# Mutating a minibinder against an anti-sigma factor antagonist, round by round

The target is a bacterial anti-sigma factor antagonist, and the sequence shown may be one domain of it.

Target sequence: MDINRTHYNRCSVVWANGRIDTNTAPDLEKAFKEVINENKANIVFDMDEVNFISSRGIWVILETQKACKREDGDFVIAQANEDIKKSLDLAGVQHFVHMYDDLIEAVGSF

Starting binder, 87 residues: DNESVEEFKKIFAILKKKAEEAKKNEDKEEKLKKLKEAFKELNSLFFEVDEQADEEDDEELKEVLKEVFYAVYDVKAEVAEEIAKNQ

Predicted starting complex, target first:
């Protein structure tokens, strides 16, 4: 798994590729925590190259969204594919996290 | 606390068995009804475990609650797949 971060004036984009599973979810969680610790609690998670998410990855998404809200920010998802959306929908993520098909729209929501 | 964690595990075991029994129903409409009932209960448990794990200060108990969270999600996903197959 590769993880990249891009900081804009109003949000930060965190991008990851491949599988979010038991082996990789801790690295993703750390990356989100680092962004929040830098006082950047407006996060776009770009999932364009994510092809699998486990229940551990679901936990990280929900935990990070709660952490962003505690810092008066928000957490949104961009470019999740249909299989990822199904996994997220099963956990009710859509009730807490806005999902955008387009990265520019997700960034522009801030 | 440890008693709450054990109660979540007991409820999960009951709901997992309920889902497994629903999959065996030969009547498609009754099967769908039972699968949807199990999914709704698993969904409620999922959010209760999530909330309890988030609030838990004991790291060992928190990790146990997170493992329950993972397991509940996996069964929810299996049940959702069964529902899709029978629609």

Every structure and binding effect described here is a plausible computation, not a measurement.

1. What happens when the binder's helices 2 and 3 each take a new side chain, Asn43Val and Phe69Met? Asn43 only grazes the target's Leu90, while Phe69 packs against the target's Ile58, Trp59 and Leu62. Predicted binding is much reduced, and the starting design stays the running best. The model finds no reliable placement for the mutant, so its contacts can't be read. Methionine's lack of an aromatic ring to set against Trp59 may contribute.

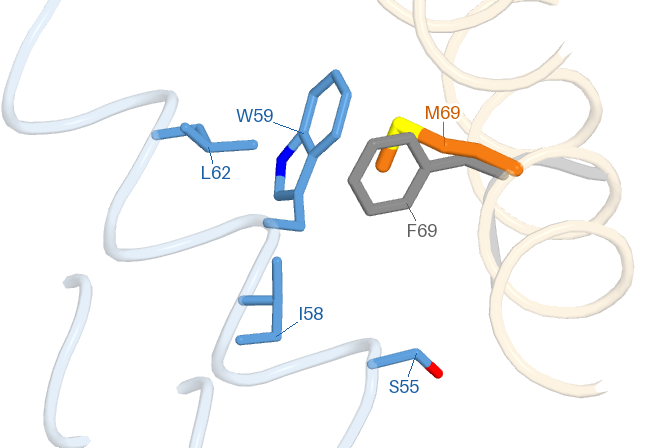
Close-up of Phe69Met laid onto the earlier design's pose, with the old side chain in gray, the new one in orange and the target's Ser55, Ile58, Trp59 and Leu62 in blue. Each close-up shows one of several predicted models, with close polar atoms joined by dashes; the text goes by what most predictions agree on, which may be fewer bonds.

2. Binder Asp50, on helix 2, forms a salt bridge with the target's Lys66, and Asp57 sits in a loop without steady contact. What do Asp50Phe and Asp57Glu do together? Predicted binding is improved, and both mutations are carried forward. Phe50 now lies against the target's Trp59, Leu62 and Lys66. Binder Glu51 and Asp54 both pair with that lysine, and Asp54 also reaches the target's Arg70. Probably the site gains a hydrophobic contact without giving up its charge pairing. Glu57 still touches nothing steadily.

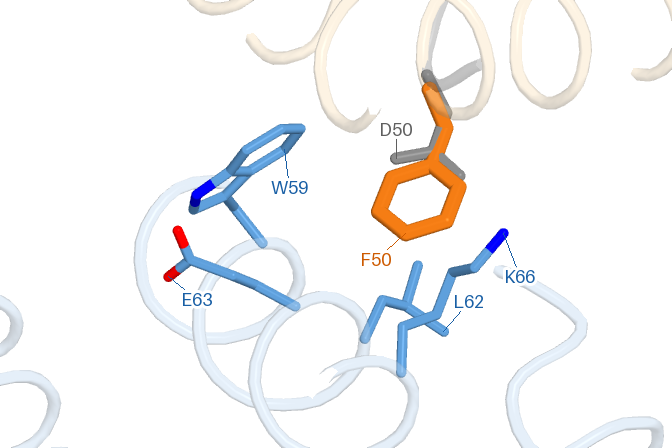
Close-up of Asp50Phe, with the target's Trp59, Leu62, Glu63 and Lys66.

3. Can a branched side chain stand in for the ring at position 69? Phe69Ile is tried with Lys76Tyr, also on helix 3, where Lys76 packs on the target's Leu90 and hydrogen-bonds to its backbone. Predicted binding is much reduced, so the running best is kept. No trustworthy pose emerges to show the new contacts. Isoleucine is smaller than phenylalanine and not aromatic, a likely handicap beside Trp59, though Lys76Tyr may share the blame.

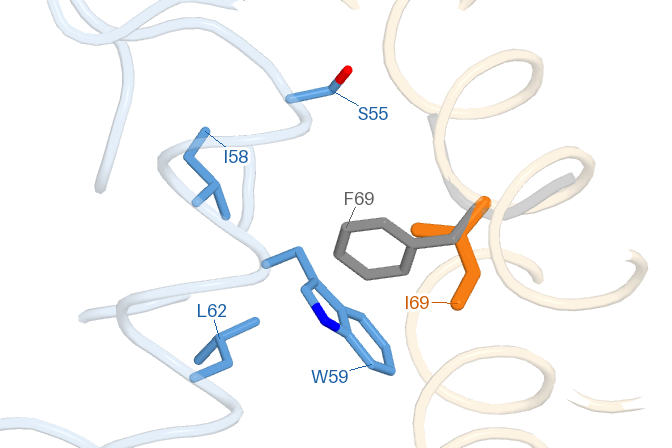
Close-up of Phe69Ile, with the target's Ser55, Ile58, Trp59 and Leu62.

4. Would more hydrophobic surface help? This round combines Phe39Met, Asp54Phe and Lys62Phe. On helix 2, Phe39 packs on the target's Leu90 and Asp54 holds salt bridges to its Lys66 and Arg70; on helix 3, Lys62 lightly touches its Trp59 and Glu63. Predicted binding is reduced, and all three mutations are dropped. Met39 keeps Leu90, Phe54 covers the target's Glu63, Lys66 and Arg70, and Phe62 packs on Trp59. The salt bridges go but packing grows, so the contacts alone don't settle the cause.

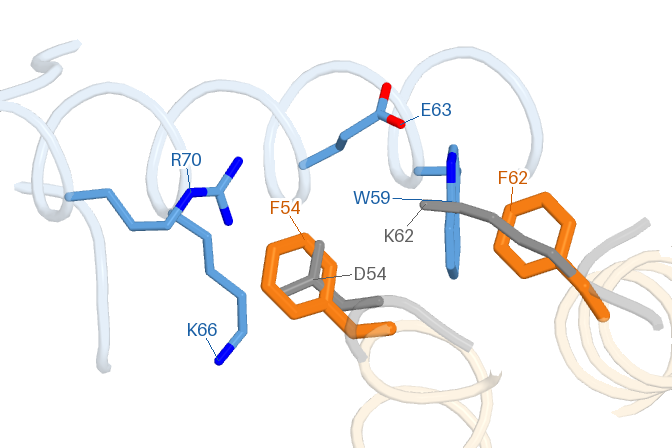
Close-up of Asp54Phe and Lys62Phe, with the target's Trp59, Glu63, Lys66 and Arg70.

5. Three contact residues change next: Phe46Ile, Phe47Trp and Lys66Leu. Phe46 packs on the target's Ala91, Phe47 on its Phe96, and binder Lys66, on helix 3, on its Trp59. Does the interface absorb all three? Predicted binding is much reduced, leaving the running best in place. The modelled complex is too uncertain to supply new contacts. Losing the ring at position 46 is one plausible factor, but the three effects can't be separated.

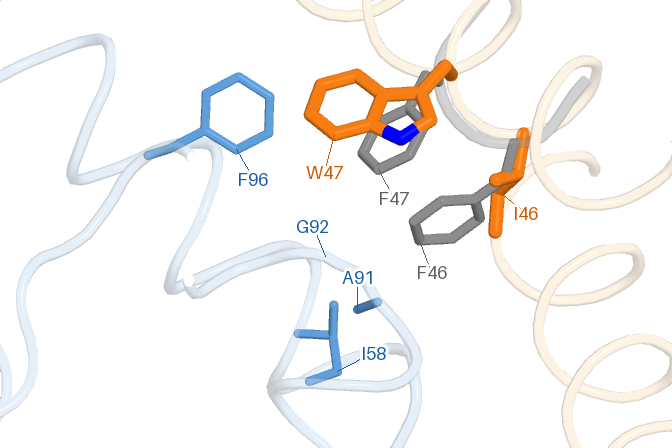
Close-up of Phe47Trp and Phe46Ile laid onto the earlier design's pose, with the target's Ile58, Ala91, Gly92 and Phe96.

6. How does Phe46Ile fare in other company, with Lys66Tyr and Glu67Arg? Binder Glu67, on helix 3, makes a salt bridge with the target's Arg56; Phe46 and Lys66 still pack on Ala91 and Trp59. Again predicted binding is much reduced, and nothing is carried forward. The mutant's position is unresolved, so no contacts can be compared. Arg67 probably hurts by setting a positive charge near Arg56, where a negative one had been.

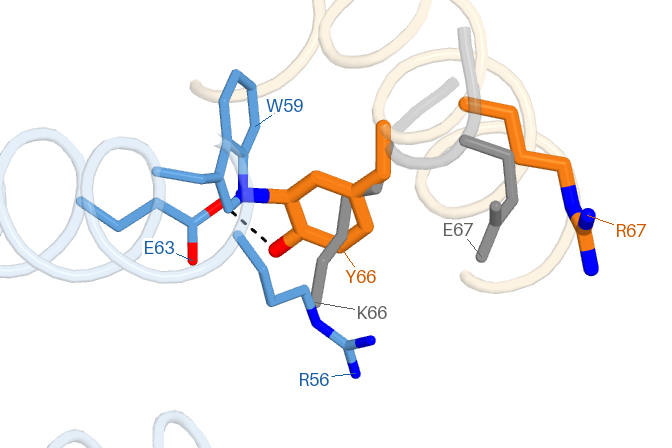
Close-up of Lys66Tyr and Glu67Arg, with the target's Arg56, Trp59 and Glu63.

7. What if proline enters helix 3? Tyr70Pro replaces a ring that packs on the target's Ser55, Arg56 and Trp59, and Phe39Met returns beside it. Predicted binding is much reduced; the running best doesn't change. Pro70 loses Trp59, and Met39 only brushes Leu90. Elsewhere, Phe46 moves from Ala91 to Trp59, Phe47 gains Gly92 and His95, and the binder loses Ala53's contact with Trp59 and Asp54's salt bridge to Lys66. Proline fits poorly within a helix, which may explain part of this shift.

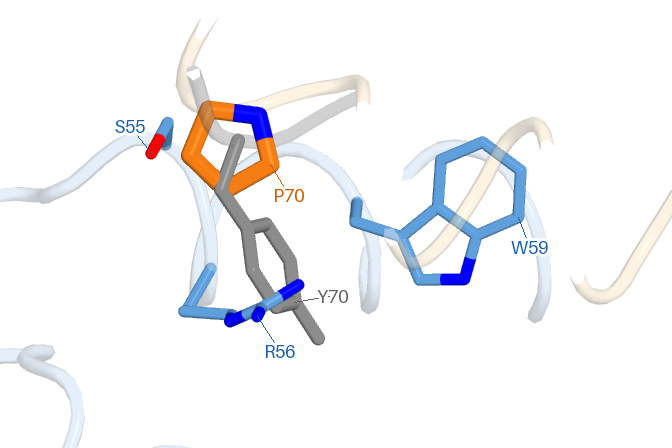
Close-up of Tyr70Pro, with the target's Ser55, Arg56 and Trp59.

8. Do two modest changes near the target's Trp59 matter? Ala53Ser alters a small helix 2 residue packed on that tryptophan, and Lys62Glu reverses the charge of a lysine lightly touching Trp59 and Glu63. Predicted binding is reduced, so neither mutation is kept. Ser53 still packs on Trp59, and Phe47 gains Gly92, but Glu62 has no steady contact. A negative charge near the target's Glu63 is probably unfavorable.

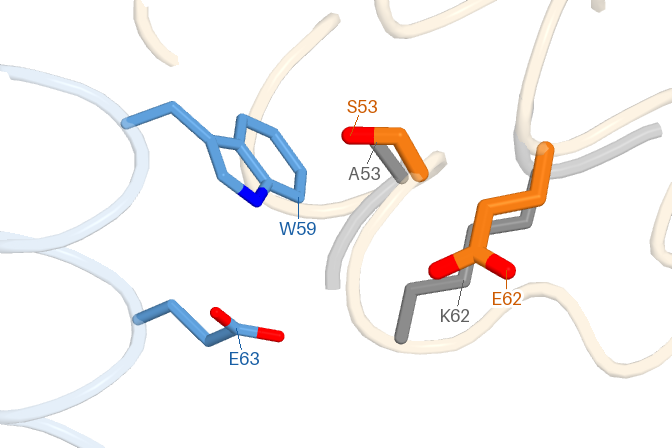
Close-up of Ala53Ser and Lys62Glu, with the target's Trp59 and Glu63.

9. Glu51Thr removes the acid that pairs with the target's Lys66, while Lys66His changes the binder's own Lys66, which packs on Trp59. Can the interface spare them? Predicted binding is much reduced, and the running best stands. Thr51 makes no steady contact, His66 still packs on Trp59, and Phe47 gains Gly92. The salt bridge from binder Glu67 to the target's Arg56 also disappears. Less charge pairing is a likely reason.

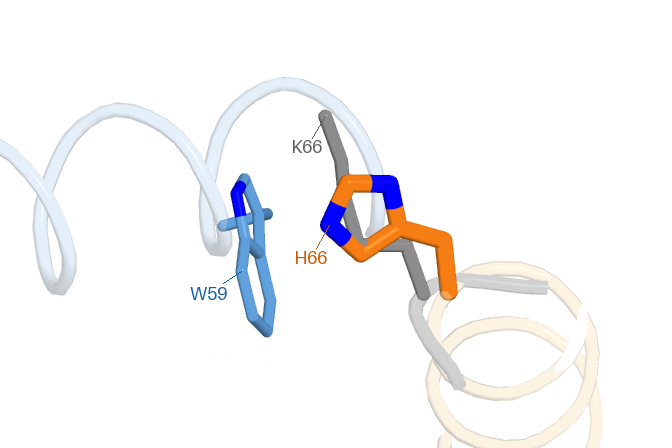
Close-up of Lys66His, with the target's Trp59.

10. Now Phe47Tyr, Asp54Val and Lys76Met arrive together. Phe47 packs on the target's Phe96, Asp54 pairs with Lys66 and Arg70, and Lys76 both packs on Leu90 and hydrogen-bonds to its backbone. Is that a good exchange? Predicted binding is improved, and all three join the running best. Tyr47 keeps Phe96, packs on Ala91 and hydrogen-bonds to Ala91's backbone. Val54 packs on the target's Lys66, Met76 stays on Leu90, and binder Glu55 picks up a salt bridge to Arg70. Tyrosine's mix of ring and hydroxyl may help, though no single mutation can claim the gain.

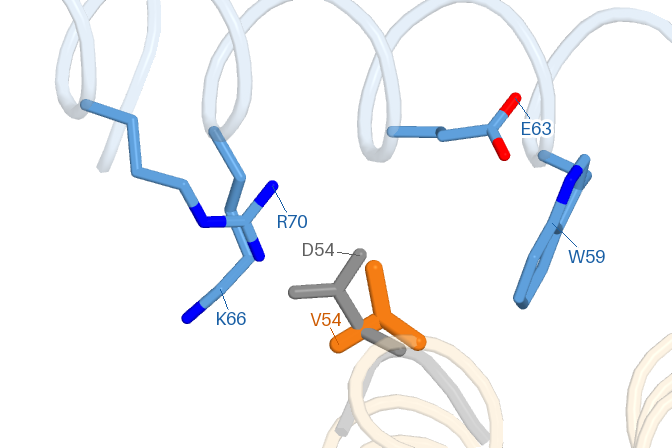
Close-up of Asp54Val, with the target's Trp59, Glu63, Lys66 and Arg70.

11. Should position 50 go back to its original acid? Phe50Asp is tried with Tyr47His and Met76Ile. Phe50 now covers the target's Trp59, Leu62, Glu63 and Lys66; Tyr47 and Met76 have the contacts just described. Predicted binding is much reduced, and the three changes are discarded. The model can't place this mutant with confidence. Swapping a large aromatic for a small charged residue beside Trp59 and Leu62 is a probable cost, but all three mutations are confounded.

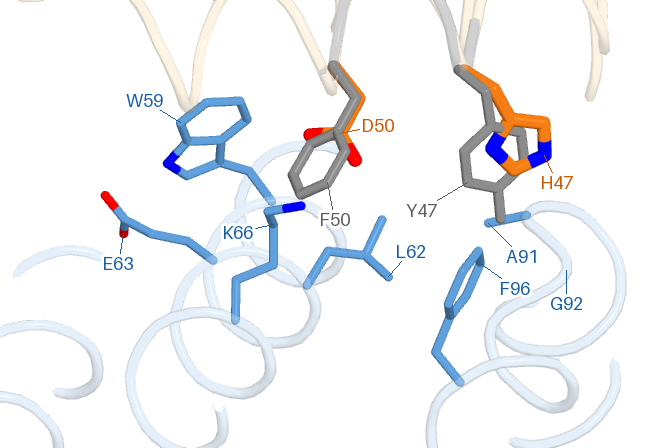
Close-up of Phe50Asp and Tyr47His laid onto the earlier design's pose, with the target's Trp59, Leu62, Glu63, Lys66, Ala91, Gly92 and Phe96.

12. Glu6Lys lies on helix 1, away from any steady contact, and Phe39His replaces a ring packed on the target's Leu90. What does the pair do? Predicted binding is improved, so both are carried forward. His39 hydrogen-bonds to Leu90's backbone, and Asn43 does the same to Ala91's. Tyr47 adds packing on Leu62, and Met76 on Ala91. Lys6 still touches nothing steadily. A polar ring probably suits the exposed backbone at Leu90.

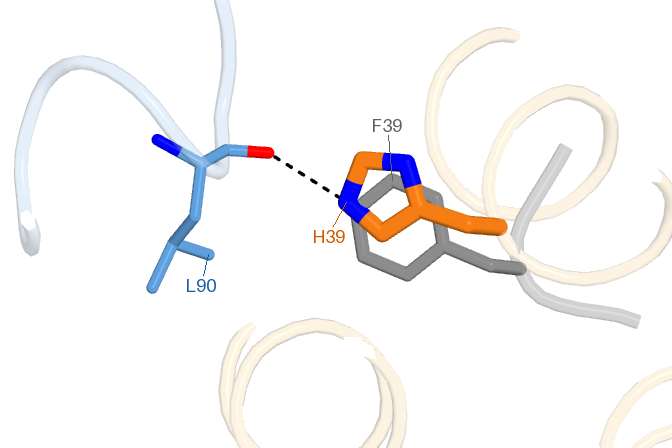
Close-up of Phe39His, with the target's Leu90.

13. Is a still larger ring welcome at position 47? Tyr47Trp is paired with Lys66Phe; Tyr47 packs on the target's Leu62, Ala91 and Phe96 and hydrogen-bonds to Ala91's backbone, while binder Lys66 packs on Trp59. Predicted binding is much reduced, and the running best remains. Both new residues keep their predecessors' contacts, and Val54 gains Trp59. Lost are Phe50's contact with Glu63, Phe69's with Ile58 and the salt bridge from Glu55 to Arg70. These losses don't clearly account for so large a drop.

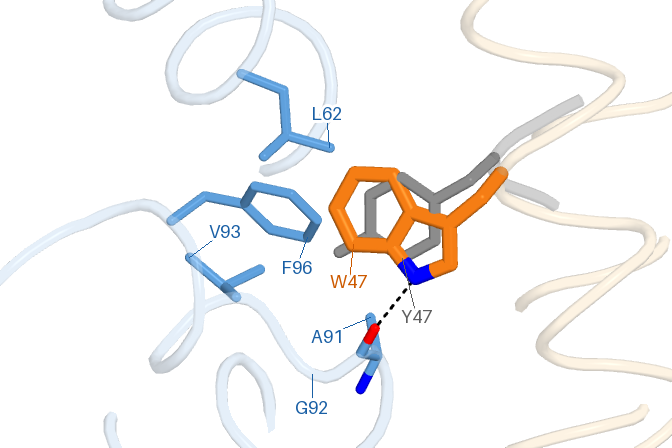
Close-up of Tyr47Trp, with the target's Leu62, Ala91, Gly92, Val93 and Phe96.

14. Phe46Leu and Tyr73Trp test two central positions. Phe46 packs on the target's Leu62 and Ala91; Tyr73, on helix 3, packs on Ser55, Ile58, Leu90 and Ala91 and hydrogen-bonds to Ser87's backbone. Do the substitutes serve as well? Predicted binding is reduced, and neither is retained. Leu46 merely grazes Ala91, and Trp73 loses both Ala91 and the Ser87 hydrogen bond. Asn43, Met76 and Ala77 lose contacts too. Leucine's smaller, ringless side chain probably fills less of the site.

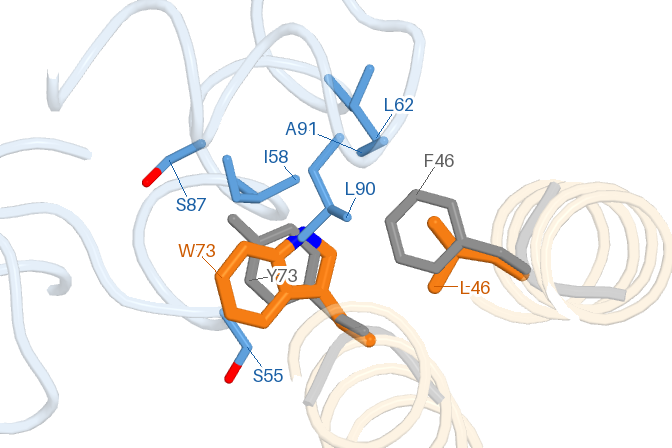
Close-up of Tyr73Trp and Phe46Leu, with the target's Ser55, Ile58, Leu62, Ser87, Leu90 and Ala91.

15. How much does Tyr73's hydroxyl matter? Tyr73Phe removes it, while Ala77Val enlarges a helix 3 residue packed on the target's Leu90. Predicted binding is reduced, and the running best is unchanged. Phe73 keeps all the packing but can't make the Ser87 hydrogen bond, a likely part of the loss. Val77 stays on Leu90. His39's hydrogen bond also goes, Phe46 trades Leu62 for Ile58, and Met76 trades Ala91 for Leu90.

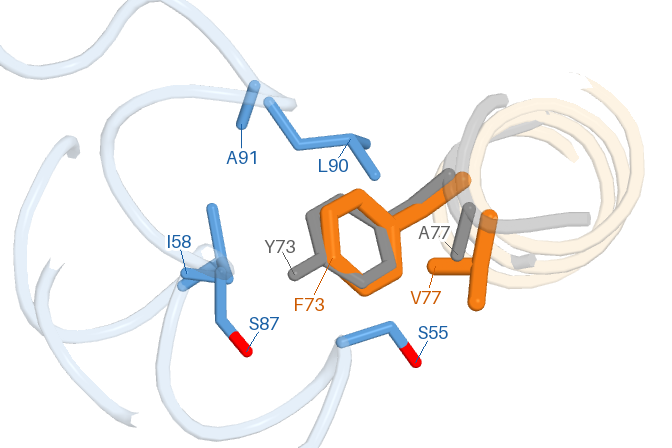
Close-up of Tyr73Phe and Ala77Val, with the target's Ser55, Ile58, Ser87, Leu90 and Ala91.

16. What if Tyr73Phe is joined by Tyr70Phe and Ala77Met? Tyr70 still packs on the target's Ser55, Arg56 and Trp59. Predicted binding is reduced, and the trio is set aside. Phe70 loses Trp59; Phe73 loses Leu90, Ala91 and the Ser87 hydrogen bond. Met77 adds Ser87, and Tyr47 gains a hydrogen bond to Val93's backbone. Phe46 gives up Leu62 and Ala91 for Ile58, from which Phe69 withdraws. The missing hydroxyls probably matter, though Met77 clouds the picture.

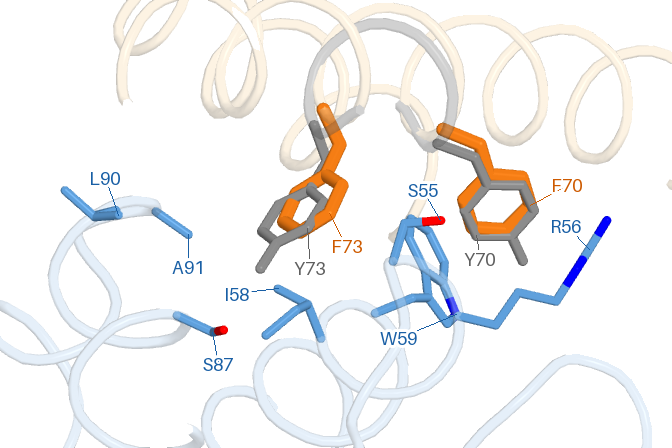
Close-up of Tyr73Phe and Tyr70Phe, with the target's Ser55, Arg56, Ile58, Trp59, Ser87, Leu90 and Ala91.

17. Here a hydroxyl moves, in effect, by one residue: Phe69Tyr adds one and Tyr70Phe removes one. Phe69 packs on the target's Ile58, Trp59 and Leu62. Does the arrangement survive? Predicted binding is much reduced, so the running best holds. Tyr69 hydrogen-bonds to the backbone of Ser55 and Trp59 but packs only on Trp59, and Phe70 again misses Trp59. The binder also loses Glu67's salt bridge to Arg56, Tyr73's hydrogen bond to Ser87 and Phe50's contact with Lys66, while Val54 gains Trp59. A polar group probably sits badly at the hydrophobic spot Phe69 fills.

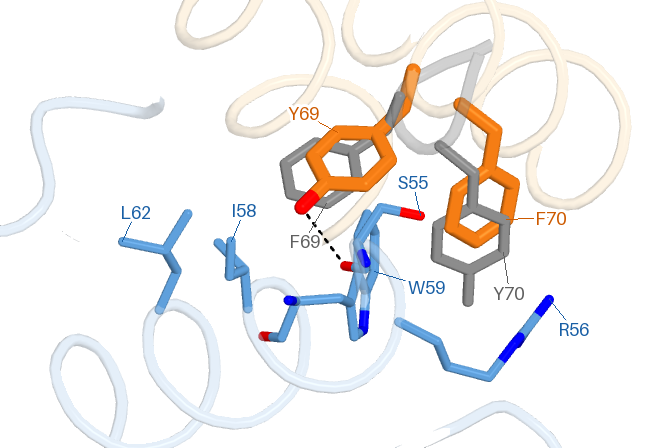
Close-up of Phe69Tyr and Tyr70Phe, with the target's Ser55, Arg56, Ile58, Trp59 and Leu62.

18. Toward the end of helix 3, Ala80Met enlarges a residue packed on the target's Leu90, and Glu81Asp shortens an acid that has no steady contact. Does either register? Predicted binding is essentially unchanged, and the running best is kept as it was. Met80 still packs on Leu90, and Asp81 still touches nothing steadily. The extra size seems to bring no new contact.

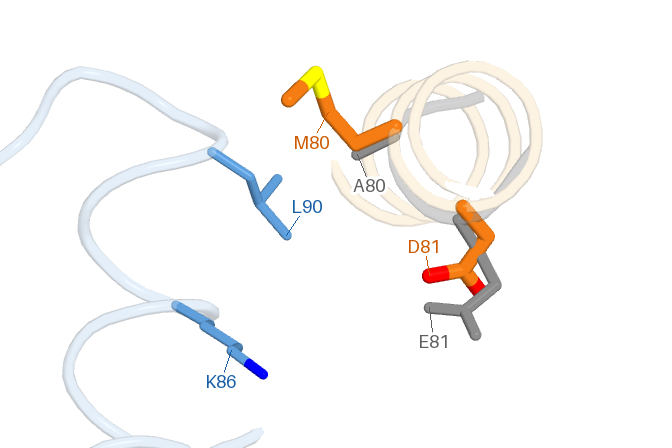
Close-up of Ala80Met and Glu81Asp, with the target's Lys86 and Leu90.

The overall best is therefore the design from round 12, which carries Glu6Lys, Phe39His, Phe47Tyr, Asp50Phe, Asp54Val, Asp57Glu and Lys76Met. Its predicted binding is much improved over the start, and its modelled interface is confident.

Final binder: DNESVKEFKKIFAILKKKAEEAKKNEDKEEKLKKLKEAHKELNSLFYEVFEQAVEEEDEELKEVLKEVFYAVYDVMAEVAEEIAKNQ

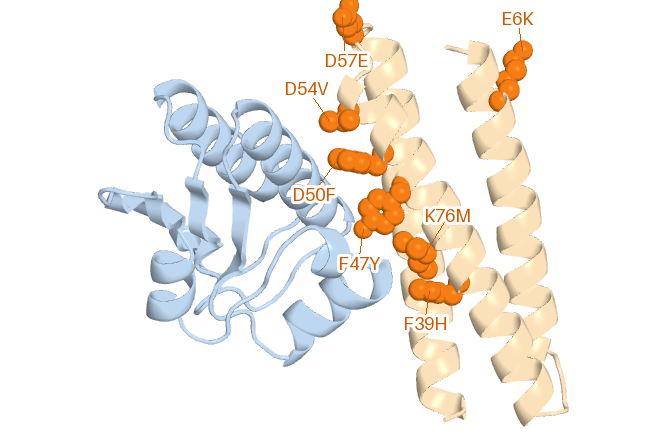
The whole final complex, with the target in pale blue, the binder in pale orange and the side chains that differ from the start as orange spheres.

What does this target want from a binder? The predictions favor aromatic side chains over its hydrophobic surface: Phe50 and Phe69 at Trp59 and Leu62, Phe46 at Leu62 and Ala91, and Tyr70 and Tyr73 nearby. Every replacement tried at 46, 69, 70 and 73 comes with reduced predicted binding, always alongside other mutations. Tyr73's hydroxyl also reaches Ser87's backbone.

Around Leu90 and Ala91, they favor side chains that can hydrogen-bond to exposed backbone, such as His39, Asn43 and Tyr47. Tryptophan and histidine at 47 both appear in much weaker predictions. Met76 suits its place better than tyrosine or isoleucine appear to, again with partners changing.

The target's positive residues favor acids: Glu51 for Lys66, Glu55 for Arg70 and Glu67 for Arg56. Avoid a positive charge at binder position 67, and be wary of a negative one at 62, near the target's Glu63. Position 54 need not be acidic, since valine appears in an improved design, but phenylalanine there does not. The binder's own Lys66 is best left alone: leucine, tyrosine, histidine and phenylalanine all accompany large predicted losses, for reasons the contacts don't fully explain.